# Fitting a minibinder to TsaE

A protein surface that mixes hydrocarbon with amides, charges and exposed backbone poses a chemical problem: a binder must cover the greasy parts while compensating any polar group it strips of water. The site considered here, on the tRNA threonylcarbamoyladenosine biosynthesis protein TsaE from Flavobacteriales, spreads such a mixture across helices, loops and a strand.

Target sequence: MVIEYSLNDLDIIAQTILSVITHKVIIFNGDMGTGKTTLIKALVKQLGSKDDVSSPTFSLVNTYETSNWDIYHFDLYRLNSIEEAYDFGIEDYFISDNWLFIEWPEIIKELLPNDYHIISLETLGVEKRQLTLK

Starting minibinder, 72 residues: DPELERLIEEFLILIPAGVNSMEAIQKTAEYNFLADKAEKNGSPEILKKLEKAKEELRAVLQKVIEEARASQ

Predicted structure:
């Protein structure tokens, strides 16, 4: 699925994504500044969390709570090796029945479960983006 | 379940038209997840959860769509 959108339409895009996906594990591809964290904020909001969303630059993972699910937001940009991912137990998160939103997934590619979605973001203009959902 | 699939498709059309229901979105997501899981591995526990999710989703979508039509 390919969608062009304005940053003003993030709530509608998040609603559409959540209404069509079949897996709770989502990896996010895109260069810095394409709006990955901003889209994750919209997704977290639509799932019913009132928590503040920001990139977990120091902790590697933030947890957001809803009445039905926990949401785990990973930012792996600063991860230096797959061994560091093992050390904080990332595999235990994959076997949970909770949402996983993963920015900068490249170093843990081999650890991903069989069933996950890929969201790829590309800048088309100042406020325009293209989203590819697989 | 052809009726439920039709309700979901109608709801998807209403989202860009500005109809917003967090409950409908969350129950659609839960249904889609359970339906996929049941198709791959339909344990009795998964099938029971799927039937409950279907019932709840149908009720929520019927309400949301009826309210959207009434307010057009």
């Amino acid at each position: 699925m390919v969608i062009e959108y304005s940053l003003n339409d993030l709530d509608i895009i998040a609603q559409t994504i959540l209404s069509v996906i079949t897996h709770k594990v989502i990896i996010f591809n895109g260069d810095m500044g394409t709006g990955k964290t901003t889209l994750i904020k919209a997704l977290v909001k639509q799932l019913g969390s009132k928590d503040d969303v920001s990139s977990p630059t120091f902790s590697l993972v933030n947890t957001y709570e809803t009445s039905n699910w926990d949401i785990y937001h990973f930012d792996l940009y600063r991860l230096n090796s797959i061994e560091e991912a093992y050390d904080f137990g990332i595999e235990d998160y994959f076997i949970s029945d909770n949402w996983l939103f993963i920015e900068w997934p490249e170093i843990i590619k081999e650890l991903l479960p069989n069933d996950y979605h890929i969201i790829s973001l590309e800048t088309l203009g100042v406020e325009k983006r293209q989203l590819t959902l697989k | 379940d052809p009726e439920l699939e039709r309700l979901i498709e109608e709801f998807l059309i209403l989202i860009p038209a500005g109809v917003n229901s967090m409950e409908a979105i969350q129950k659609t997501a839960e249904y889609n997840f359970l339906a996929d899981k049941a198709e791959k591995n339909g344990s009795p526990e998964i099938l029971k959860k799927l039937e409950k999710a279907k019932e709840e989703l149908r009720a929520v979508l019927q309400k949301v769509i009826e309210e959207a039509r009434a307010s057009q």

All structures and outcomes here come from computation, and none from experiment. Each trial mutates the incumbent, the best design so far, and is compared with it. Target residues are always marked as such; all others belong to the binder.

## Trial 1

Problem: What is the likely effect of T28V, in helix 2?

Solution: Likely no real change in binding, so T28 stays. Threonine and the similarly shaped valine both rest against target S19, suggesting that the threonine hydroxyl adds little.

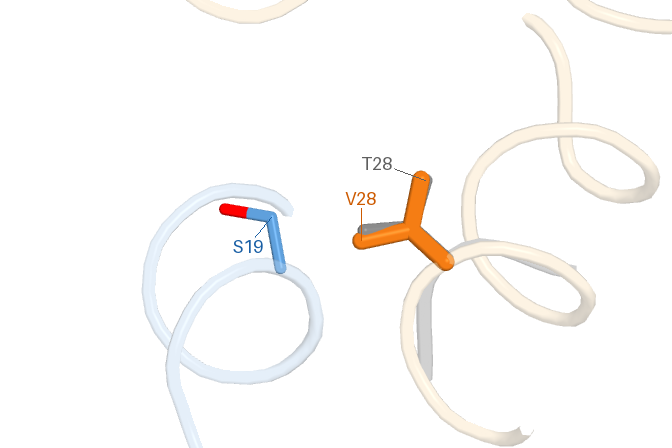
T28V beside target S19, with the old side chain gray, the new one orange and target residues blue. In every panel, a dashed line is a polar contact in that particular model; a bond that most other predictions lack is treated as absent in the text.

## Trial 2

Problem: Does I25T, in helix 2, reduce the binder's hold on the target?

Solution: No, the predicted hold becomes much firmer, and I25T is carried forward. Threonine keeps isoleucine's packing against target Q15 and L18 and adds a hydrogen bond to that glutamine. Nearby, the V19 backbone gains a bond to target Q15, while N20 settles against it and switches its own bond to target Q46. A small polar side chain seems to help organize this network.

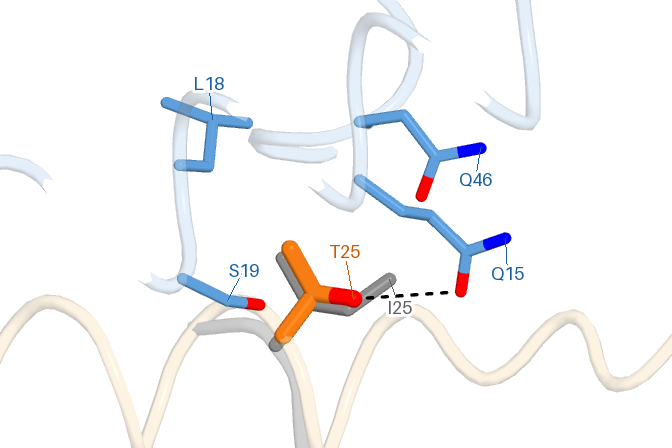
I25T with target Q15, L18, S19 and Q46.

## Trial 3

Problem: Does N32D, in helix 2, lose or gain affinity relative to the incumbent?

Solution: It loses a great deal of predicted affinity. Asparagine hydrogen-bonds to the backbone of target S19, whereas aspartate only grazes that stretch. Aspartate lacks the amide donor that a backbone carbonyl would need, which probably explains the loss.

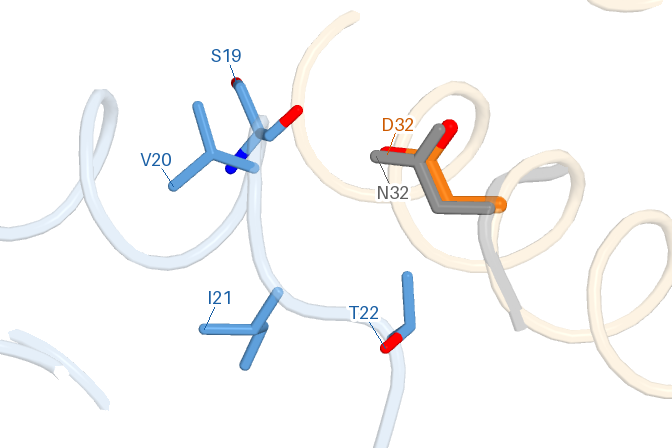
N32D with target S19, V20, I21 and T22.

## Trial 4

Problem: A binder at least as good as the incumbent is needed. Does L12V, in helix 1, clear that bar?

Solution: No, it is predicted to fall short. Leucine lies against target V20, while valine merely brushes target S19, and the bond from N20 to target Q46 disappears. Valine appears too short to reach the hydrophobic partner.

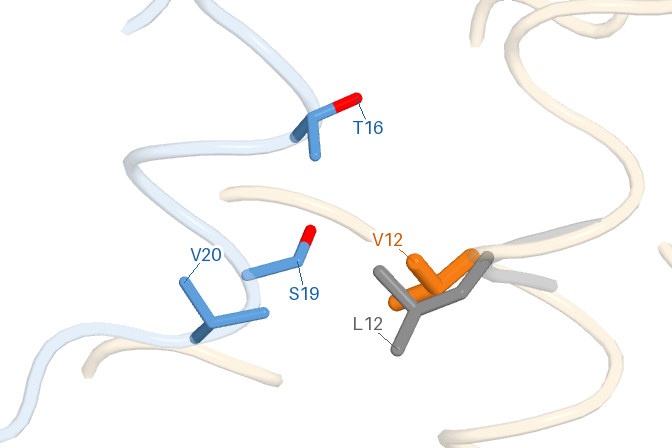
L12V with target T16, S19 and V20.

## Trial 5

Problem: Does the helix 2 variant T25E bind more tightly than the incumbent?

Solution: No; predicted binding is far weaker. Threonine fits against target Q15 and L18, but the glutamate variant cannot be placed reliably, so its contacts are unknown. A longer, charged side chain plausibly suits this close fit poorly.

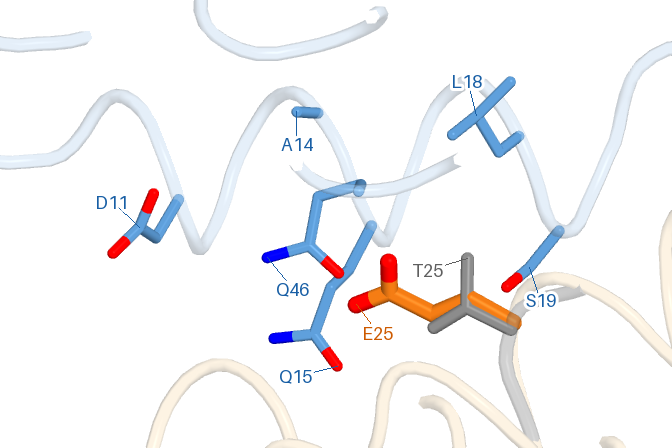
T25E laid onto the earlier design's pose, near target Q15, L18, S19 and Q46.

## Trial 6

Problem: How is binding affected by F11L, in helix 1?

Solution: Negatively, by prediction. Both residues make only glancing contact with the target, yet T25 loses its hydrogen bond to target Q15. The ring may act indirectly, supporting the binder's shape.

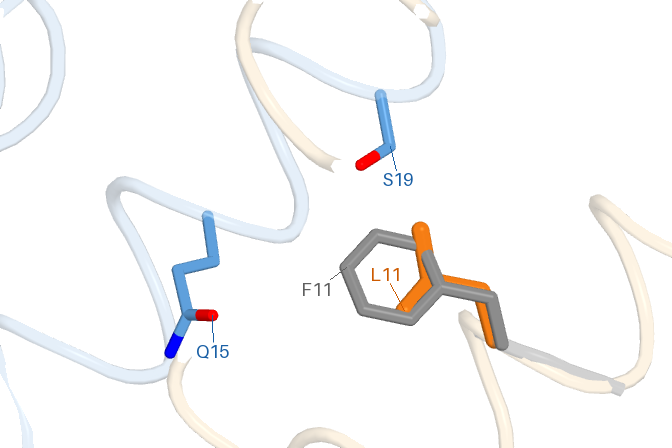
F11L with target Q15 and S19.

## Trial 7

Problem: What is the likely effect of M22W, in helix 2?

Solution: A large loss in predicted binding. Methionine lies along target K45 and Q46; tryptophan hardly meets the latter, and N20 loses its bond there. The rigid indole probably cannot settle where a flexible chain does.

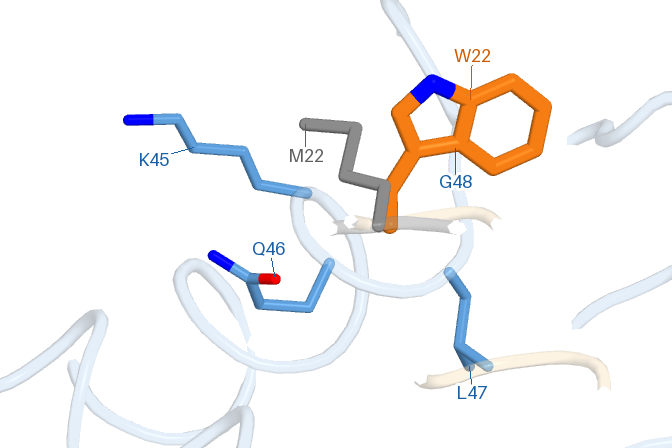
M22W with target K45, Q46, L47 and G48.

## Trial 8

Problem: Does V19K, in the loop after helix 1, loosen the binder's hold?

Solution: Yes, the predicted hold is greatly reduced. Valine's backbone hydrogen-bonds to target Q15, but lysine makes no lasting contact. Bonds from S21 to target Q15 and from N20 to target Q46 also vanish, suggesting that lysine unsettles the loop.

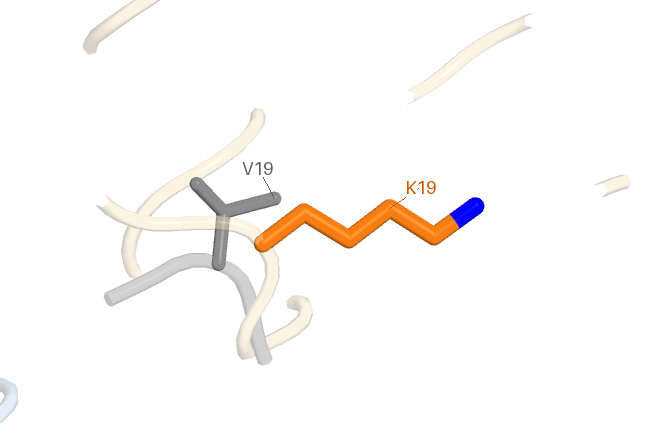
V19K, with no target residue close enough to be drawn.

## Trial 9

Problem: Does E30I, in helix 2, cost affinity or add it?

Solution: It costs much of the predicted affinity. Glutamate only skims target K24 and W69, and the variant yields no dependable arrangement of the complex. The contacts do not explain so large a loss.

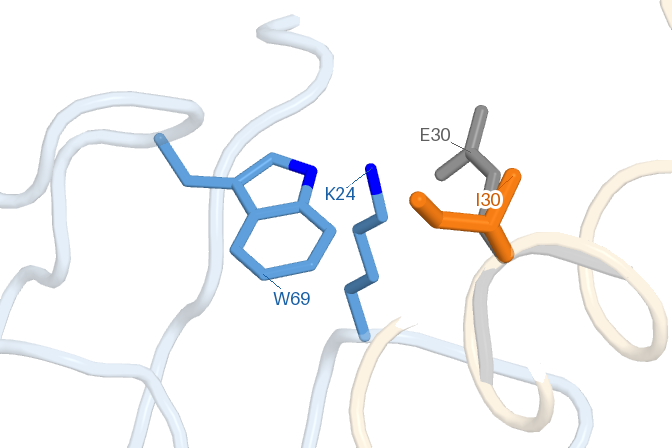
E30I laid onto the earlier design's pose, with target K24 and W69.

## Trial 10

Problem: Does L12Y, in helix 1, at least match the incumbent?

Solution: No, its predicted binding falls short. Tyrosine retains leucine's contact with target V20 and adds target T16, so reach alone is insufficient. Its bulk or its hydroxyl may be awkward here.

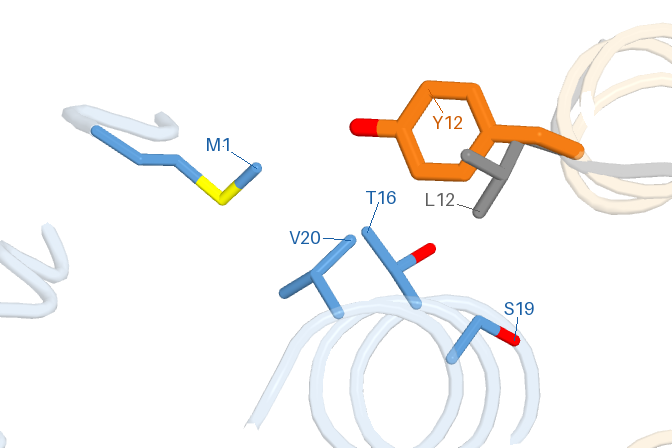
L12Y with target M1, T16, S19 and V20.

## Trial 11

Problem: Does I15M, in helix 1, give tighter binding than the incumbent?

Solution: No; modelled binding is much weaker. Both side chains meet target Q15, but methionine trades target I12 for target T16, and N20 loses its bond to target Q46. Branched isoleucine may provide a hydrophobic fit that also positions the loop.

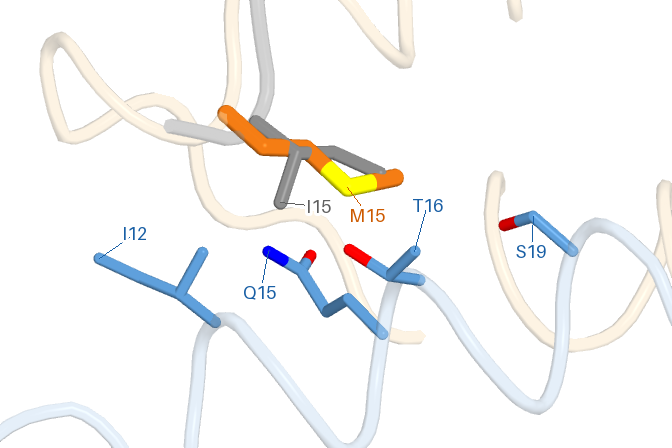
I15M with target I12, Q15, T16 and S19.

## Trial 12

Problem: How does D36E, in helix 2, affect binding?

Solution: Predicted binding hardly moves, so D36 stays. Glutamate keeps aspartate's charge and its contact with target T22, and extends to target H23 without apparent benefit.

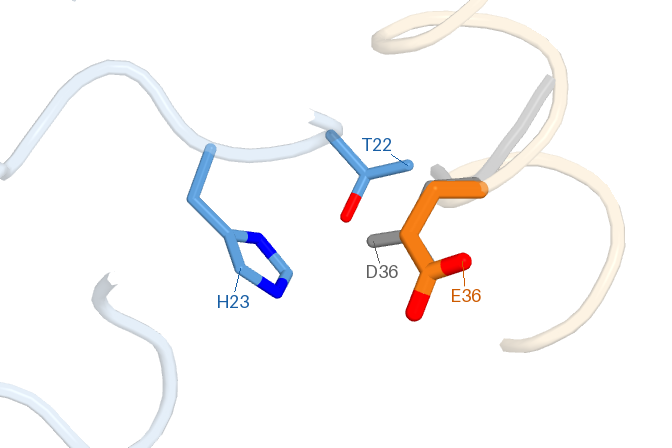
D36E with target T22 and H23.

## Trial 13

Problem: What is N32S, in helix 2, likely to do?

Solution: A large loss in binding is expected. The hydrogen bond to the backbone of target S19 disappears, leaving faint contact with target I21 and T22. Serine can donate a bond but is probably too short; together with N32D, this suggests that both a donor and reach matter.

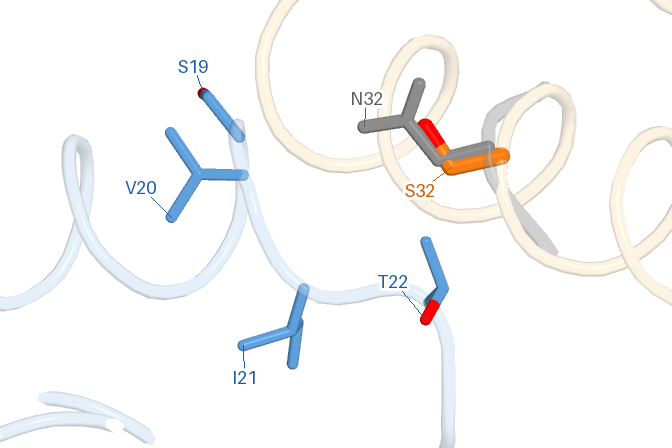
N32S with target S19, V20, I21 and T22.

## Trial 14

Problem: Does K37R, in helix 2, weaken the hold on the target?

Solution: No, the predicted hold is about the same, and K37 stays. Either side chain forms a salt bridge with target D97, so the shape of the cation seems unimportant. M22 loses contact with target K45, which suggests that this contact is dispensable.

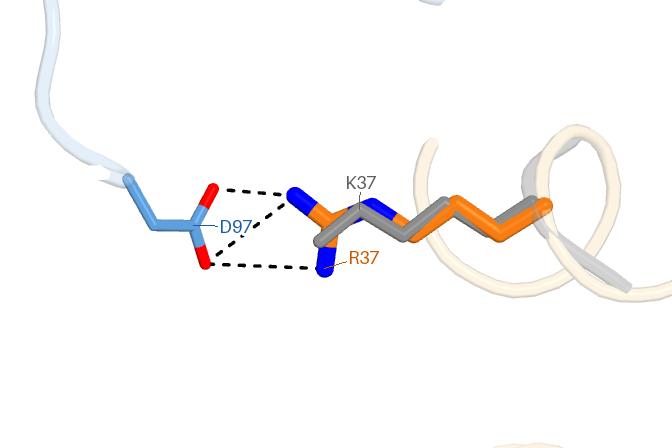
K37R with target D97.

## Trial 15

Problem: Does the loop variant S21L lose or gain affinity?

Solution: Its predicted affinity drops sharply. Serine's backbone bond to target Q15 is lost, along with the V19 bond to that residue and the N20 bond to target Q46. Bulky leucine probably changes the loop's conformation, misaligning several polar groups at once.

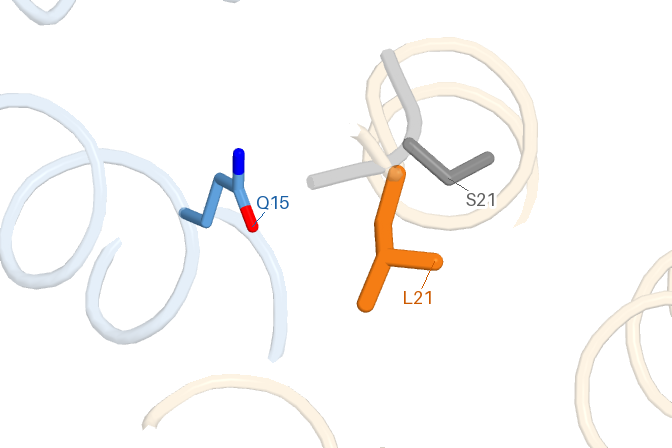
S21L with target Q15.

## Trial 16

Problem: With the incumbent as the bar, does the loop mutation V19L clear it?

Solution: Yes, it roughly matches the incumbent's predicted binding, though V19 stays. Leucine, unlike lysine, preserves the backbone bond to target Q15. Either aliphatic residue seems able to support the loop.

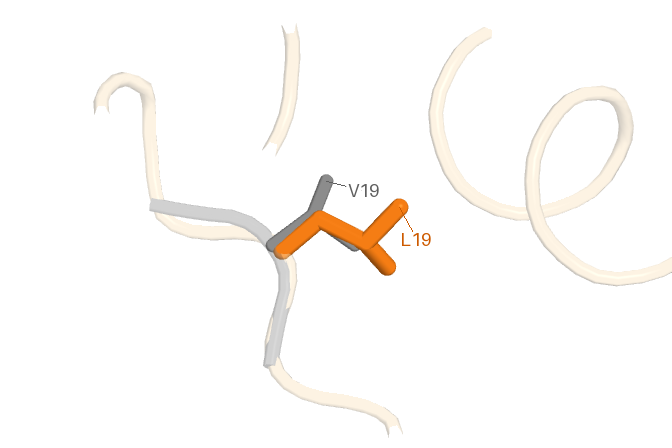
V19L, with no target residue near enough to appear.

## Trial 17

Problem: Does the helix 1 variant F11V bind the target more tightly?

Solution: No; computed binding is far weaker. Phenylalanine's light touch on target Q15 and S19 is gone, L12 slides from target V20 to target S19, and V19 loses its bond to target Q15. As with F11L, removing bulk appears to disturb neighbours, and the smaller replacement fares worse.

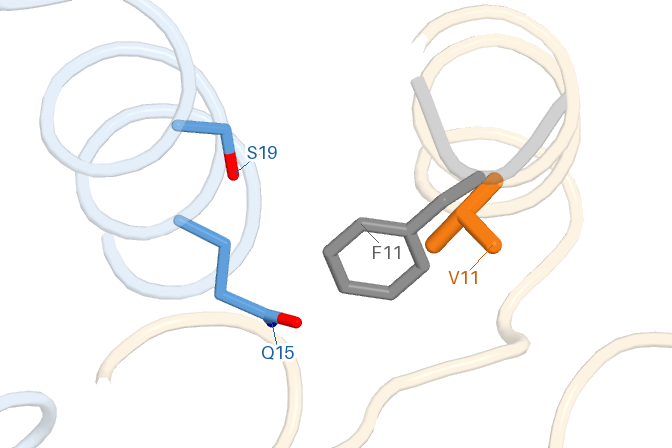
F11V with target Q15 and S19.

## Trial 18

Problem: How is binding affected by F33Y, in helix 2?

Solution: Positively, by prediction, and F33Y is carried forward. Phenylalanine lies against target T22, H23 and K24; tyrosine sits against target K24 and D97 and hydrogen-bonds to the latter. E30 also gains a salt bridge with target K24 and packing against target W69, while N32 meets target T22. The added hydroxyl plausibly anchors the ring and helps seat the helix.

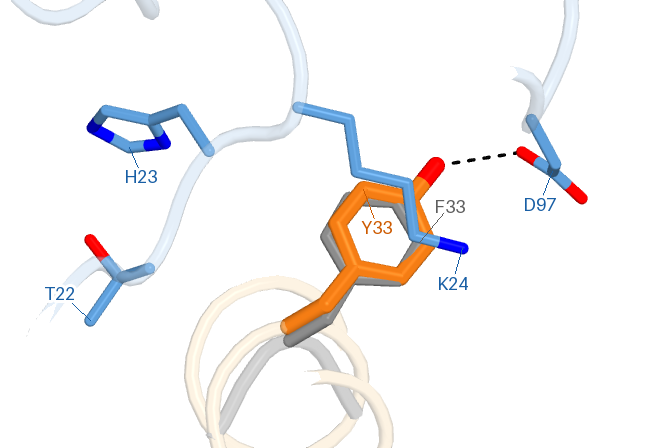
F33Y with target T22, H23, K24 and D97.

## Trial 19

Problem: What is the likely effect of T25I, which restores the starting residue in helix 2?

Solution: Likely a loss in binding, so T25 stays. Isoleucine still contacts target Q15 and L18, but the bonds from positions 25 and 19 to target Q15 disappear. This supports a role for the threonine hydroxyl with Y33 present too.

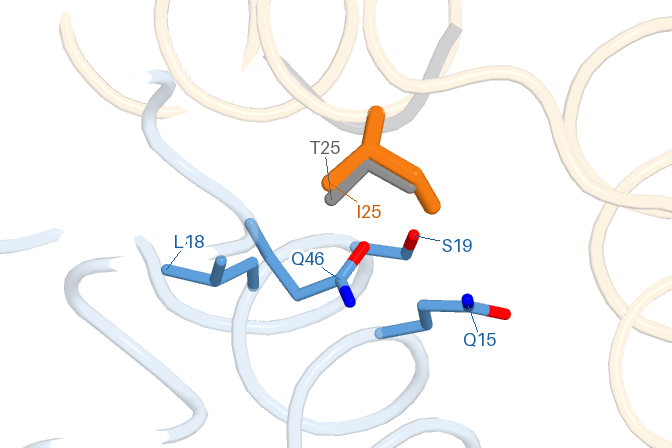
T25I with target Q15, L18, S19 and Q46.

## What this target wants

The best design is I25T+F33Y, predicted to bind far better than the start through a confidently modelled interface.

Final sequence: DPELERLIEEFLILIPAGVNSMEATQKTAEYNYLADKAEKNGSPEILKKLEKAKEELRAVLQKVIEEARASQ

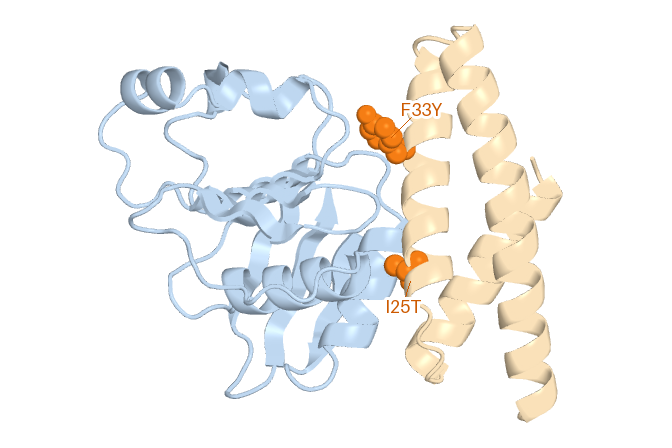
The final complex, with the target pale blue, the binder pale orange and the I25T+F33Y side chains as orange spheres.

The predictions favor a hydrogen-bond network around target Q15, supplied by a small hydroxyl-bearing T25 and the backbones of V19 and S21, with N20 bonding to target Q46. Around it, they favor I15 against target I12, L12 against target V20, flexible M22 against target Q46 and a large F11, probably as support.

Along helix 2, they favor the N32 amide for the backbone of target S19, tyrosine at 33 for target D97, and glutamate at 30 near target K24. Q26 bonds to the backbone of target Q46 and L47, A29 meets target W99, and K40 pairs with target D115, though these positions are untested. Conservative swaps at 19, 28, 36 and 37 are tolerated.

The predictions argue against shrinking 11, resizing 12, methionine at 15, lysine at 19, added bulk at 21 or 22, glutamate or isoleucine at 25, isoleucine at 30, and giving up the amide at 32.